# Antibody variants against ribosomal protein uL23

The target is bacterial uL23, a protein of the large ribosomal subunit that lies near the exit of the peptide tunnel.

Target sequence: MRDLFAILRTARITEKATMLREKNQYLFDVDPKATKIDVKKAVEKAFGKKVLKVNLFNVRPKTKWSRMGRPGKTSRIKRAVVQLAPGEKIDIMV

Starting antibody Fv: VH: QVQLVQSGAEVKKPGSSVKVSCKASGGTRTTYADHWVRQAPGQGLEWIGKIFEKFGALVYNQKFKGRATITADKSTSTAYMELSSLRSEDTAVYYCARAMLSDGDGFAYWGQGTLVTVSS VL: QIQLTQSPSSLSASVGDRVTITCSASSSVSDMYWYQQKPGKAPKAWIYYTNKLHSGVPSRFSGSGSGTDYTLTISSLQPEDFATYYCQQEDNYPYTFGGGTKVEIK

Structure prediction before any mutation:
Amino acid sequence: MRDLFAILRTARITEKATMLREKNQYLFDVDPKATKIDVKKAVEKAFGKKVLKVNLFNVRPKTKWSRMGRPGKTSRIKRAVVQLAPGEKIDIMV
Amino acid sequence: QVQLVQSGAEVKKPGSSVKVSCKASGGTRTTYADHWVRQAPGQGLEWIGKIFEKFGALVYNQKFKGRATITADKSTSTAYMELSSLRSEDTAVYYCARAMLSDGDGFAYWGQGTLVTVSS
Amino acid sequence: QIQLTQSPSSLSASVGDRVTITCSASSSVSDMYWYQQKPGKAPKAWIYYTNKLHSGVPSRFSGSGSGTDYTLTISSLQPEDFATYYCQQEDNYPYTFGGGTKVEIK
Repeated sequence: MRDLFAILRTARITEKATMLREKNQYLFDVDPKATKIDVKKAVEKAFGKKVLKVNLFNVRPKTKWSRMGRPGKTSRIKRAVVQLAPGEKIDIMV
Repeated sequence: QVQLVQSGAEVKKPGSSVKVSCKASGGTRTTYADHWVRQAPGQGLEWIGKIFEKFGALVYNQKFKGRATITADKSTSTAYMELSSLRSEDTAVYYCARAMLSDGDGFAYWGQGTLVTVSS
Repeated sequence: QIQLTQSPSSLSASVGDRVTITCSASSSVSDMYWYQQKPGKAPKAWIYYTNKLHSGVPSRFSGSGSGTDYTLTISSLQPEDFATYYCQQEDNYPYTFGGGTKVEIK
């Protein structure tokens, strides 16, 4: 199964993500099992733009509370910083 | 089941623009992309471009870059394709088609087509 | 970018015949997709991932191939199979279709 579009979950539009876009870098939440190659292919397929490199990192799980007062963890979040080739841009609309 | 219903046929003059709509009905839990494809009378299929709804990501066939504009209105579940600077060779049936990304099954759903006639 | 050449462009066949349609890509692709179109109608998804039948497609249809060479085969042609068949690639933008193969009644 080639489910490349399921790899990209969310495009981050925070102030930090906006600052990265000035460097032609784009921040995505991605499937926790995604590799750098998976993310590169997914972004190139989804946006039709050439990707130079991908850096992956995990985001620390946040504690969340259930209705019964027990602490729980949010789902594991993997993020990608995607560097595009010069002259390539992605317009992210949420 | 997703159903795609397109706007009606149009007759246009050279140099004008046309905007074809494609309204989706039926629920979906999967990520999708909406594509536009045209077919001139008696000819084959030609891909115009797509919009990846989740991110508003656009990819155009370079043949149509600068003339084609694909948009979507999430609130009405409607995609649009506008083609400007029309010429007689733009006479074609214009289709919208939806690819359901998690299934990987190509263009699984097609609209009924919209005939655009560019009369000289 | 990637050109798809279908062969033949048209063919005449009788009910019960075995029909093979080829699609040759100008460069290697991972998979091939096929659509059936009848006159005055929108195309229908027919075969995806080279060899997987879309829902409702009769088992007499099959797909195969790899690299640059792909085929669609109808083992025993039926009256409802007379249509035009298009191959399509999704490896590179722009997405491209083959020129079509029209299957006609002999």

The site combines the target's N-terminal stretch, including helical Phe5 and a strand from Arg9 to Ala11, with a helix end carrying Lys45, Ala46 and Phe47, followed by Gly48. Antibody residues are marked heavy or light, and all others belong to the target. Numbering is sequential along each chain.

All structures and outcomes here are computed predictions, with no binding measured. Each candidate is built on and compared with the reference, the best design so far.

## Heavy Leu101Gly

Heavy Leu101, in CDR-H3, rests against target Phe5. Put simply, Leu101Gly is predicted to make this binder stick more tightly, and it enters the reference. The glycine only grazes Asp3 and Phe5. Contacts alone do not explain the gain; perhaps the loop settles more easily without a hydrophobic side chain to accommodate.

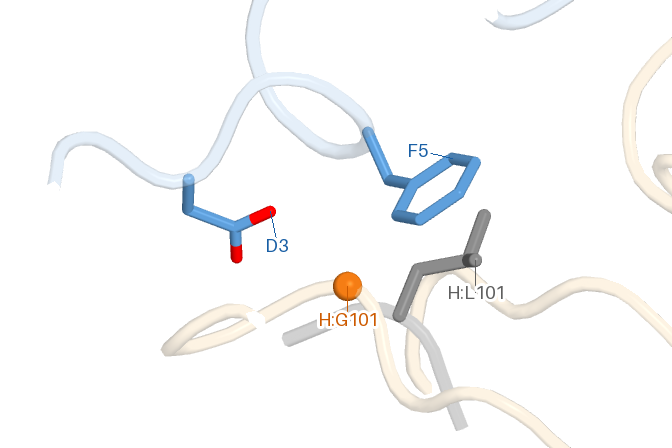
Heavy Leu101Gly near target Asp3 and Phe5, with the old side chain gray, the new residue orange and target residues blue. Only one of the repeated predictions is pictured each time, with dashes for its possible hydrogen bonds; the text follows the consensus of the predictions, so the two can differ.

## Heavy Lys50Trp

Heavy Lys50, in CDR-H2, hydrogen-bonds to the backbone of target Lys45 and Ala46. Honestly, the Lys50Trp mutant looks like a step backward in the model and is dropped. No reliable pose emerges. Lysine's amine suits the exposed carbonyls of a helix end, and a bulky indole probably cannot replace it.

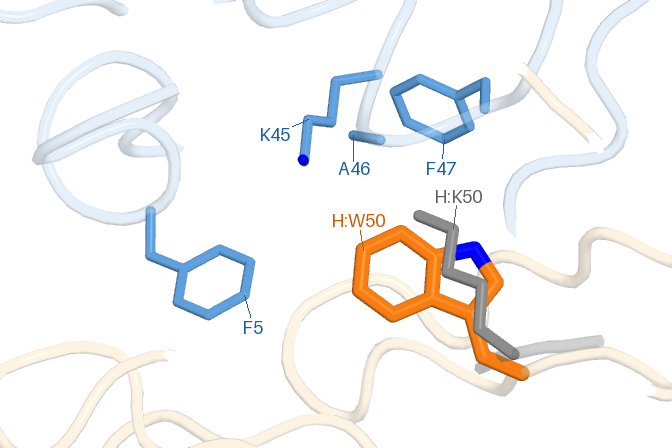
Heavy Lys50Trp with target Phe5, Lys45, Ala46 and Phe47.

## Heavy Ser102Gly

Heavy Ser102, in CDR-H3, makes only glancing contact with target Asp3. Ser102Gly is likely an improvement and is carried forward. The glycine backbone now hydrogen-bonds to Asp3. Glycine allows backbone angles that serine disfavors, which may let the loop turn toward this partner.

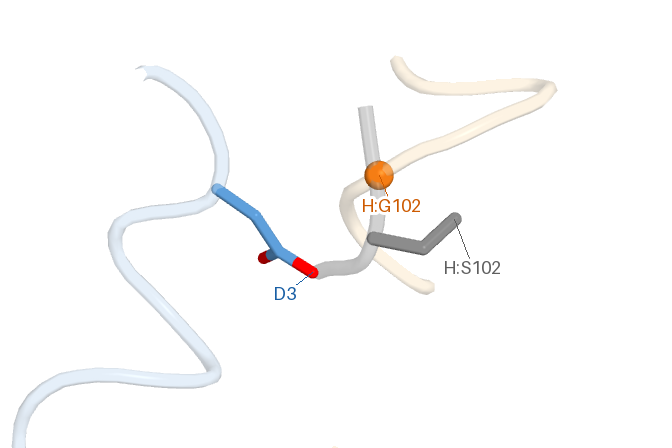
Heavy Ser102Gly beside target Asp3.

## Heavy Ala33Phe

Heavy Ala33, in CDR-H1, sets its methyl against target Phe5. Ala33Phe makes the predicted binding far weaker, so alanine stays. The complex cannot be modelled with confidence. A plausible reading is that the added ring claims space that Phe5 needs.

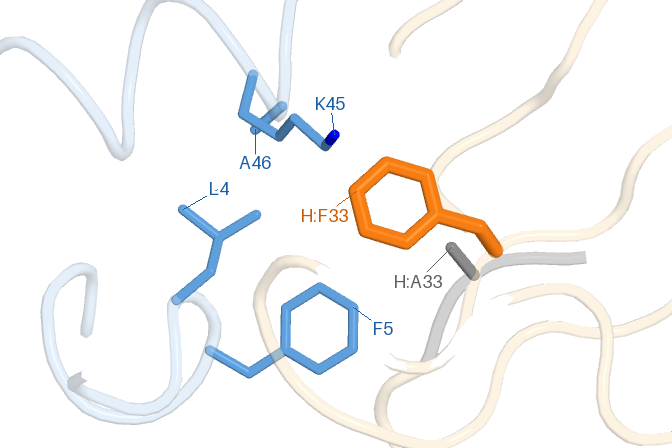
Heavy Ala33Phe with target Leu4, Phe5, Lys45 and Ala46.

## Heavy Gly101Leu

Heavy Gly101 skims target Asp3 and Phe5, and this change restores leucine, now beside heavy Gly102. The modelled mutant looks like a step backward, and glycine stays. Leucine lies against Asp3 and Ala6 instead of its earlier partner, Phe5. A hydrocarbon beside an aspartate may shield the charge from water while offering no hydrogen bond.

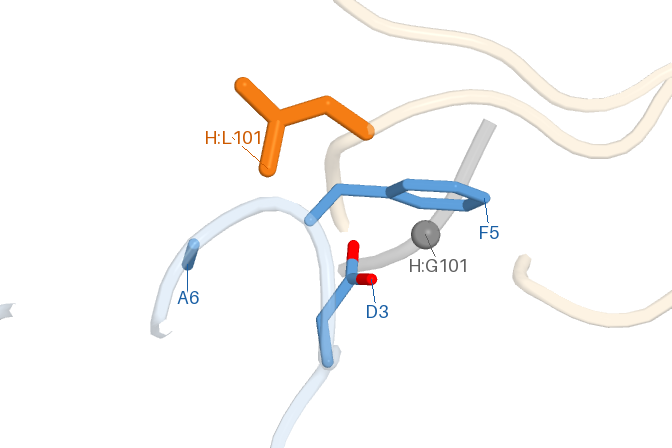
Heavy Gly101Leu near target Asp3, Phe5 and Ala6, with the old binder laid onto the new pose.

## Light Tyr49Trp

Light Tyr49, in CDR-L2, lies against target Arg2. Tyr49Trp is likely a setback and is not kept. The indole contacts Met1 instead. Heavy Asp103 and light Tyr95 gain contacts with Lys45, while heavy Lys50 loses its bond to Ala46. The larger ring may shift the interface at a cost those gains cannot cover.

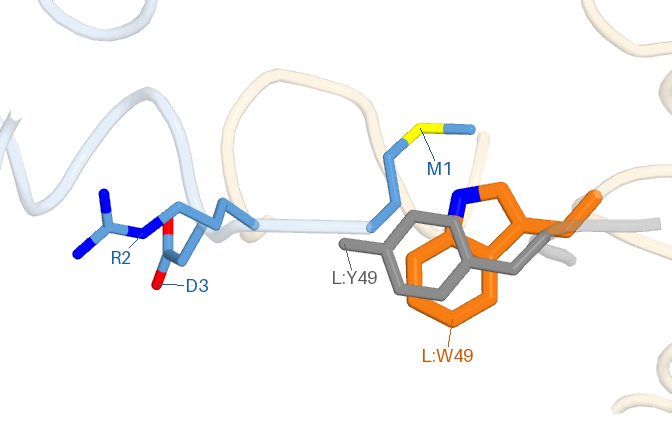
Light Tyr49Trp with target Met1, Arg2 and Asp3.

## Heavy Gly101Pro

Heavy Gly101 again starts with only faint contact to target Asp3 and Phe5. Put simply, Gly101Pro is expected to loosen binding, and the reference stands. Proline meets Phe5, heavy Phe52 reaches Leu4 and heavy Asp105 reaches Lys45, but heavy Lys54 loses its bond to the Leu8 backbone. Proline's rigidity may outweigh the added packing.

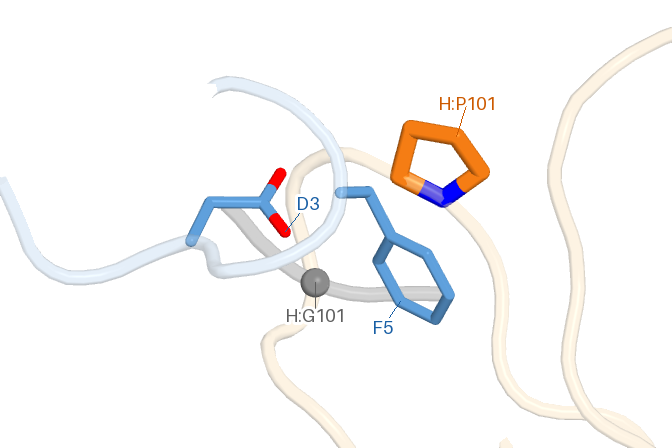
Heavy Gly101Pro beside target Asp3 and Phe5.

## Heavy Phe52Ile

Heavy Phe52, in CDR-H2, sits against target Phe5 and Ala46. Honestly, the Phe52Ile mutant looks like an improvement in the model, and it becomes the reference. Isoleucine keeps both partners. Heavy Phe55 adds contacts with Phe5 and Arg9, and heavy Asp103 with Lys45, although heavy Lys50 and heavy Lys54 lose their bonds to Ala46 and Leu8, respectively. The smaller hydrophobic side chain may let its neighbors fit closer.

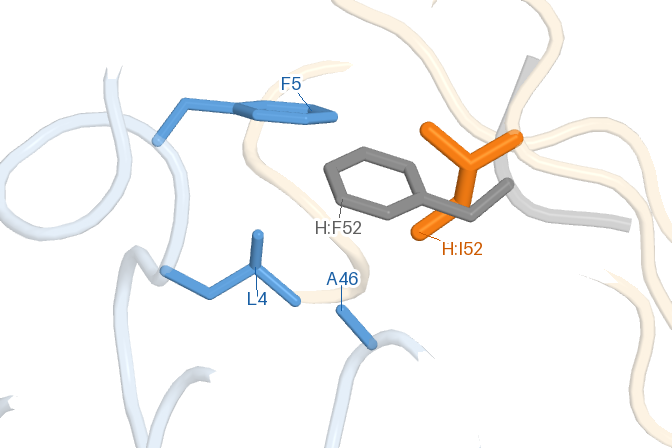
Heavy Phe52Ile with target Leu4, Phe5 and Ala46.

## Light Tyr95Leu

Light Tyr95, in CDR-L3, hydrogen-bonds to target Lys45. Tyr95Leu is likely a setback, so tyrosine stays. Leucine finds no lasting contact, and the backbone hydrogen bond between heavy Gly104 and Arg2 disappears. The loss probably reflects leucine's lack of a hydroxyl to offer the lysine.

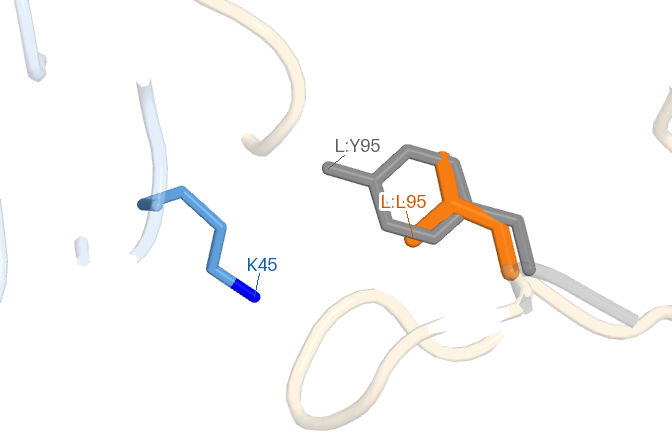
Light Tyr95Leu near target Lys45.

## Light Tyr93Phe

Light Tyr93, in CDR-L3, covers target Lys45 and Gly48 and hydrogen-bonds to the Lys45 backbone. Tyr93Phe leaves predicted binding about as before, and the reference is unchanged. Phenylalanine retains the packing without the hydrogen bond, suggesting that the ring does most of the work here.

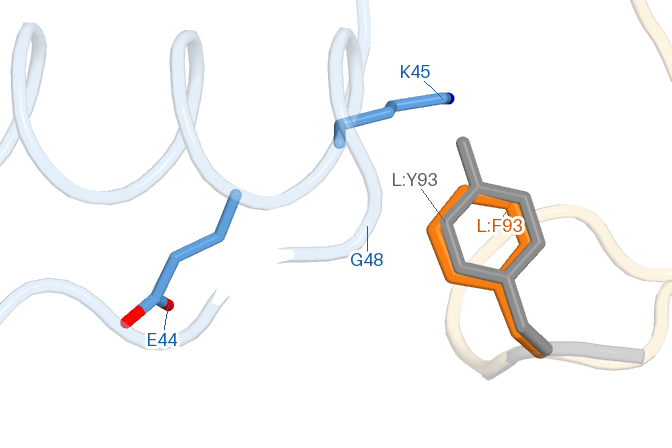
Light Tyr93Phe with target Glu44, Lys45 and Gly48.

## Heavy Val59Trp

Heavy Val59, in CDR-H2, leans on target Phe47. The Val59Trp mutant looks like a large step backward in the prediction and is discarded. Its placement is too uncertain to read contacts from. Tryptophan is probably too bulky for the space beside Phe47.

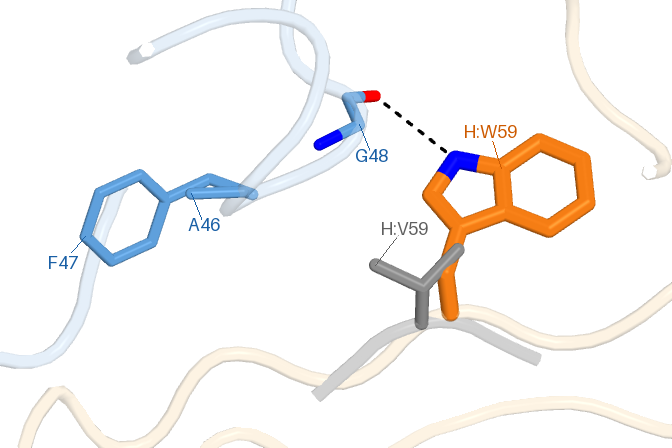
Heavy Val59Trp with target Ala46, Phe47 and Gly48.

## Heavy Asp103Val

Heavy Asp103, in CDR-H3, lies alongside target Lys45. Asp103Val is likely a major setback, and aspartate stays. Valine still touches Lys45, and heavy Lys50 regains its bond to Ala46. However, light Glu90 loses its salt bridge to Lys45, and heavy Gly104 its bond to Arg2. The aspartate's charge may help position both the lysine and the loop.

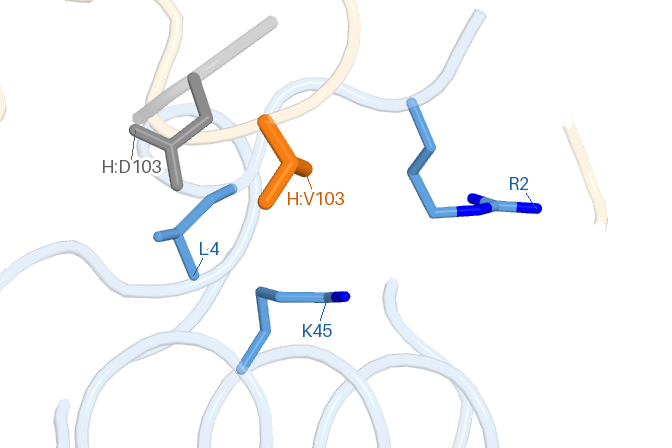
Heavy Asp103Val with target Arg2, Leu4 and Lys45.

## Light Tyr49Ile

In the current reference, light Tyr49 both rests on target Arg2 and hydrogen-bonds to its backbone. Put simply, Tyr49Ile is predicted to weaken the grip, and it is set aside. Isoleucine keeps only the packing, and light Asp31 loses its salt bridge to Arg2. Since tryptophan also falls short, tyrosine's particular shape and hydroxyl seem to matter.

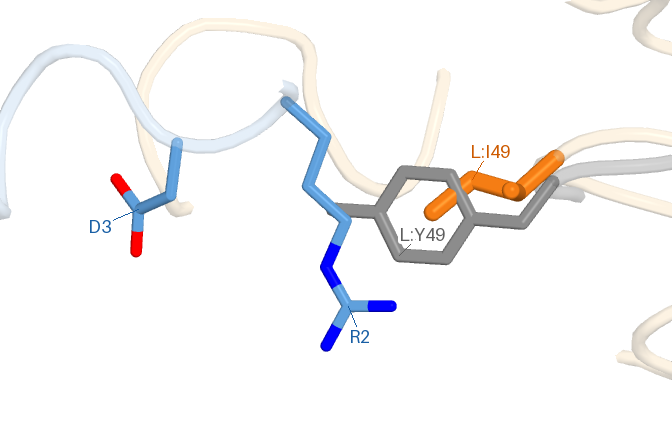
Light Tyr49Ile beside target Arg2 and Asp3.

## Heavy Asp103Tyr

This candidate puts a ring where heavy Asp103 meets target Lys45. Honestly, the modelled Asp103Tyr mutant looks like a step backward and is not kept. Tyrosine touches Leu4 as well as Lys45, but the bond from heavy Gly104 to Arg2 is lost. As with valine, packing seems a poor substitute for a small acidic group.

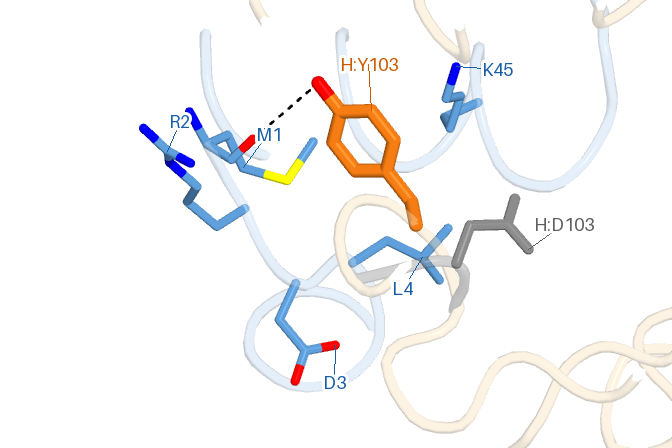
Heavy Asp103Tyr with target Met1 through Leu4 and Lys45.

## Heavy Gly101His

Heavy Gly101 now brushes the target from Arg2 through Phe5. Gly101His is likely a wash, so glycine remains. Histidine contacts and hydrogen-bonds to Asp3, and its backbone bonds to that of Leu4. Meanwhile heavy Phe55 loses Ala11, and heavy Gly104 its bond to Arg2. Gains and losses may cancel, and size alone does not appear to be the obstacle here.

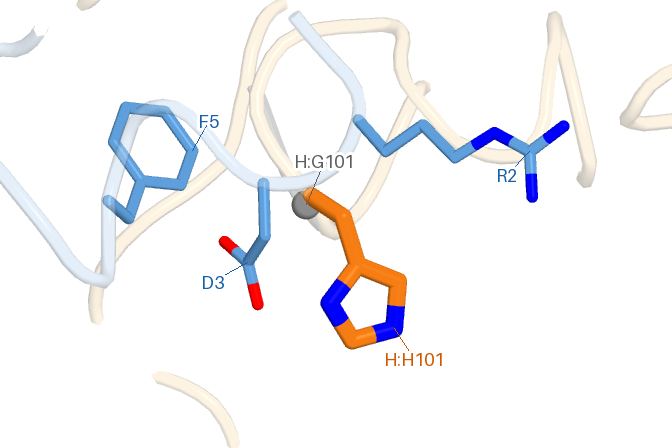
Heavy Gly101His with target Arg2, Asp3 and Phe5.

## Heavy Ala57Thr

Heavy Ala57, in CDR-H2, abuts target Phe47. Ala57Thr makes this binder stick far less tightly in the prediction, and alanine stays. Threonine still meets Phe47, but the bonds from heavy Gly104 to Arg2 and light Tyr95 to Lys45 vanish. A branched, polar side chain in a snug spot may nudge the whole target out of position.

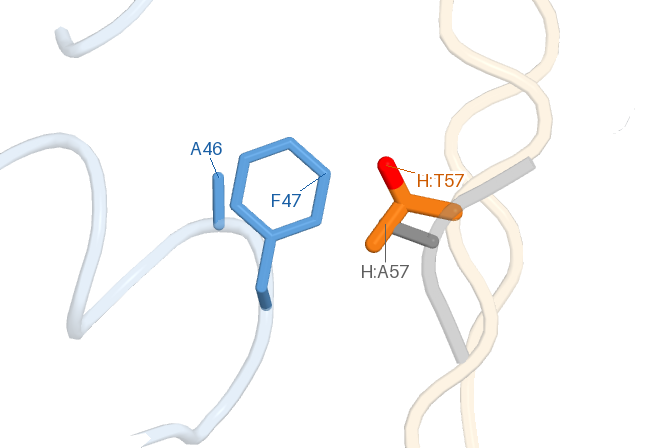
Heavy Ala57Thr beside target Ala46 and Phe47.

## Heavy Val59Gln

Heavy Val59 gives target Phe47 a compact hydrophobic partner. The computed Val59Gln mutant looks like a large step backward and is dropped. Glutamine hardly reaches Phe47 or Gly48. Heavy Lys50 and heavy Gly102 regain hydrogen bonds, but heavy Phe55 loses Phe5, heavy Asp103 loses Lys45 and heavy Gly104 loses its bond to Arg2. Light Lys52 also comes near the like-charged Arg2. Together with tryptophan, this suggests the position needs something both small and nonpolar.

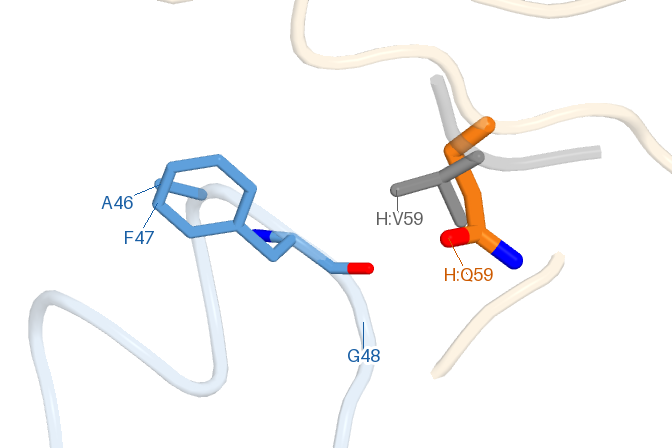
Heavy Val59Gln with target Ala46, Phe47 and Gly48.

## Heavy Tyr32Val

Heavy Tyr32, in CDR-H1, has only marginal contact with target Phe5. Tyr32Val is likely a setback, and the reference holds. Valine's contact is just as marginal, while heavy Gly104 loses its bond to Arg2. The local contacts offer no explanation, though the tyrosine may support neighboring loops.

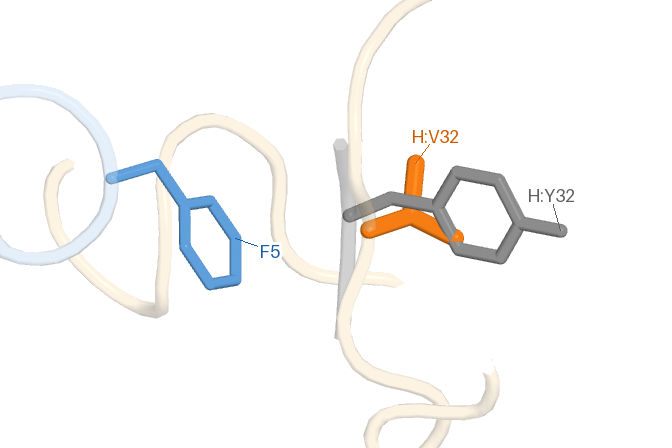
Heavy Tyr32Val near target Phe5.

## The resulting design

The best candidate overall carries heavy Leu101Gly, heavy Ser102Gly and heavy Phe52Ile. It is predicted to be far better than the start, with moderate confidence in its modelled interface.

Final sequence: VH: QVQLVQSGAEVKKPGSSVKVSCKASGGTRTTYADHWVRQAPGQGLEWIGKIIEKFGALVYNQKFKGRATITADKSTSTAYMELSSLRSEDTAVYYCARAMGGDGDGFAYWGQGTLVTVSS VL: QIQLTQSPSSLSASVGDRVTITCSASSSVSDMYWYQQKPGKAPKAWIYYTNKLHSGVPSRFSGSGSGTDYTLTISSLQPEDFATYYCQQEDNYPYTFGGGTKVEIK

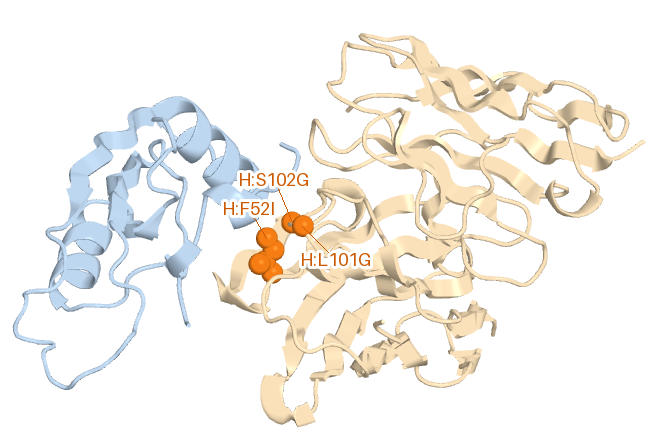
The whole complex, with the target pale blue, the binder pale orange and the changes at heavy 52, 101 and 102 as orange spheres.

## What this target wants from a binder

The predictions favor a closely fitted hydrophobic surface over target Phe5, Ala46 and Phe47. Heavy Phe55 spans both rings and the stretch from Leu8 to Ala11, though it is never varied. Around it, compact side chains do best: isoleucine at heavy 52, alanine at heavy 33 and 57, and valine at heavy 59.

The charged residues appear to want polar partners. Target Lys45 is held by heavy Asp103, light Glu90 and the hydroxyl of light Tyr95, with heavy Lys50 on its backbone and an aromatic ring at light 93. Target Arg2 pairs with light Tyr49, light Asp31 and the backbone of heavy Gly104. That backbone bond disappears in many poorer candidates, but also in a neutral one.

In CDR-H3, the predictions favor glycine at heavy 101 and 102, tolerating histidine at heavy 101 but not leucine or proline. Above all, they argue against added bulk or polarity at heavy 57 and 59, a large ring at heavy 33, and trading the acid at heavy 103 for valine.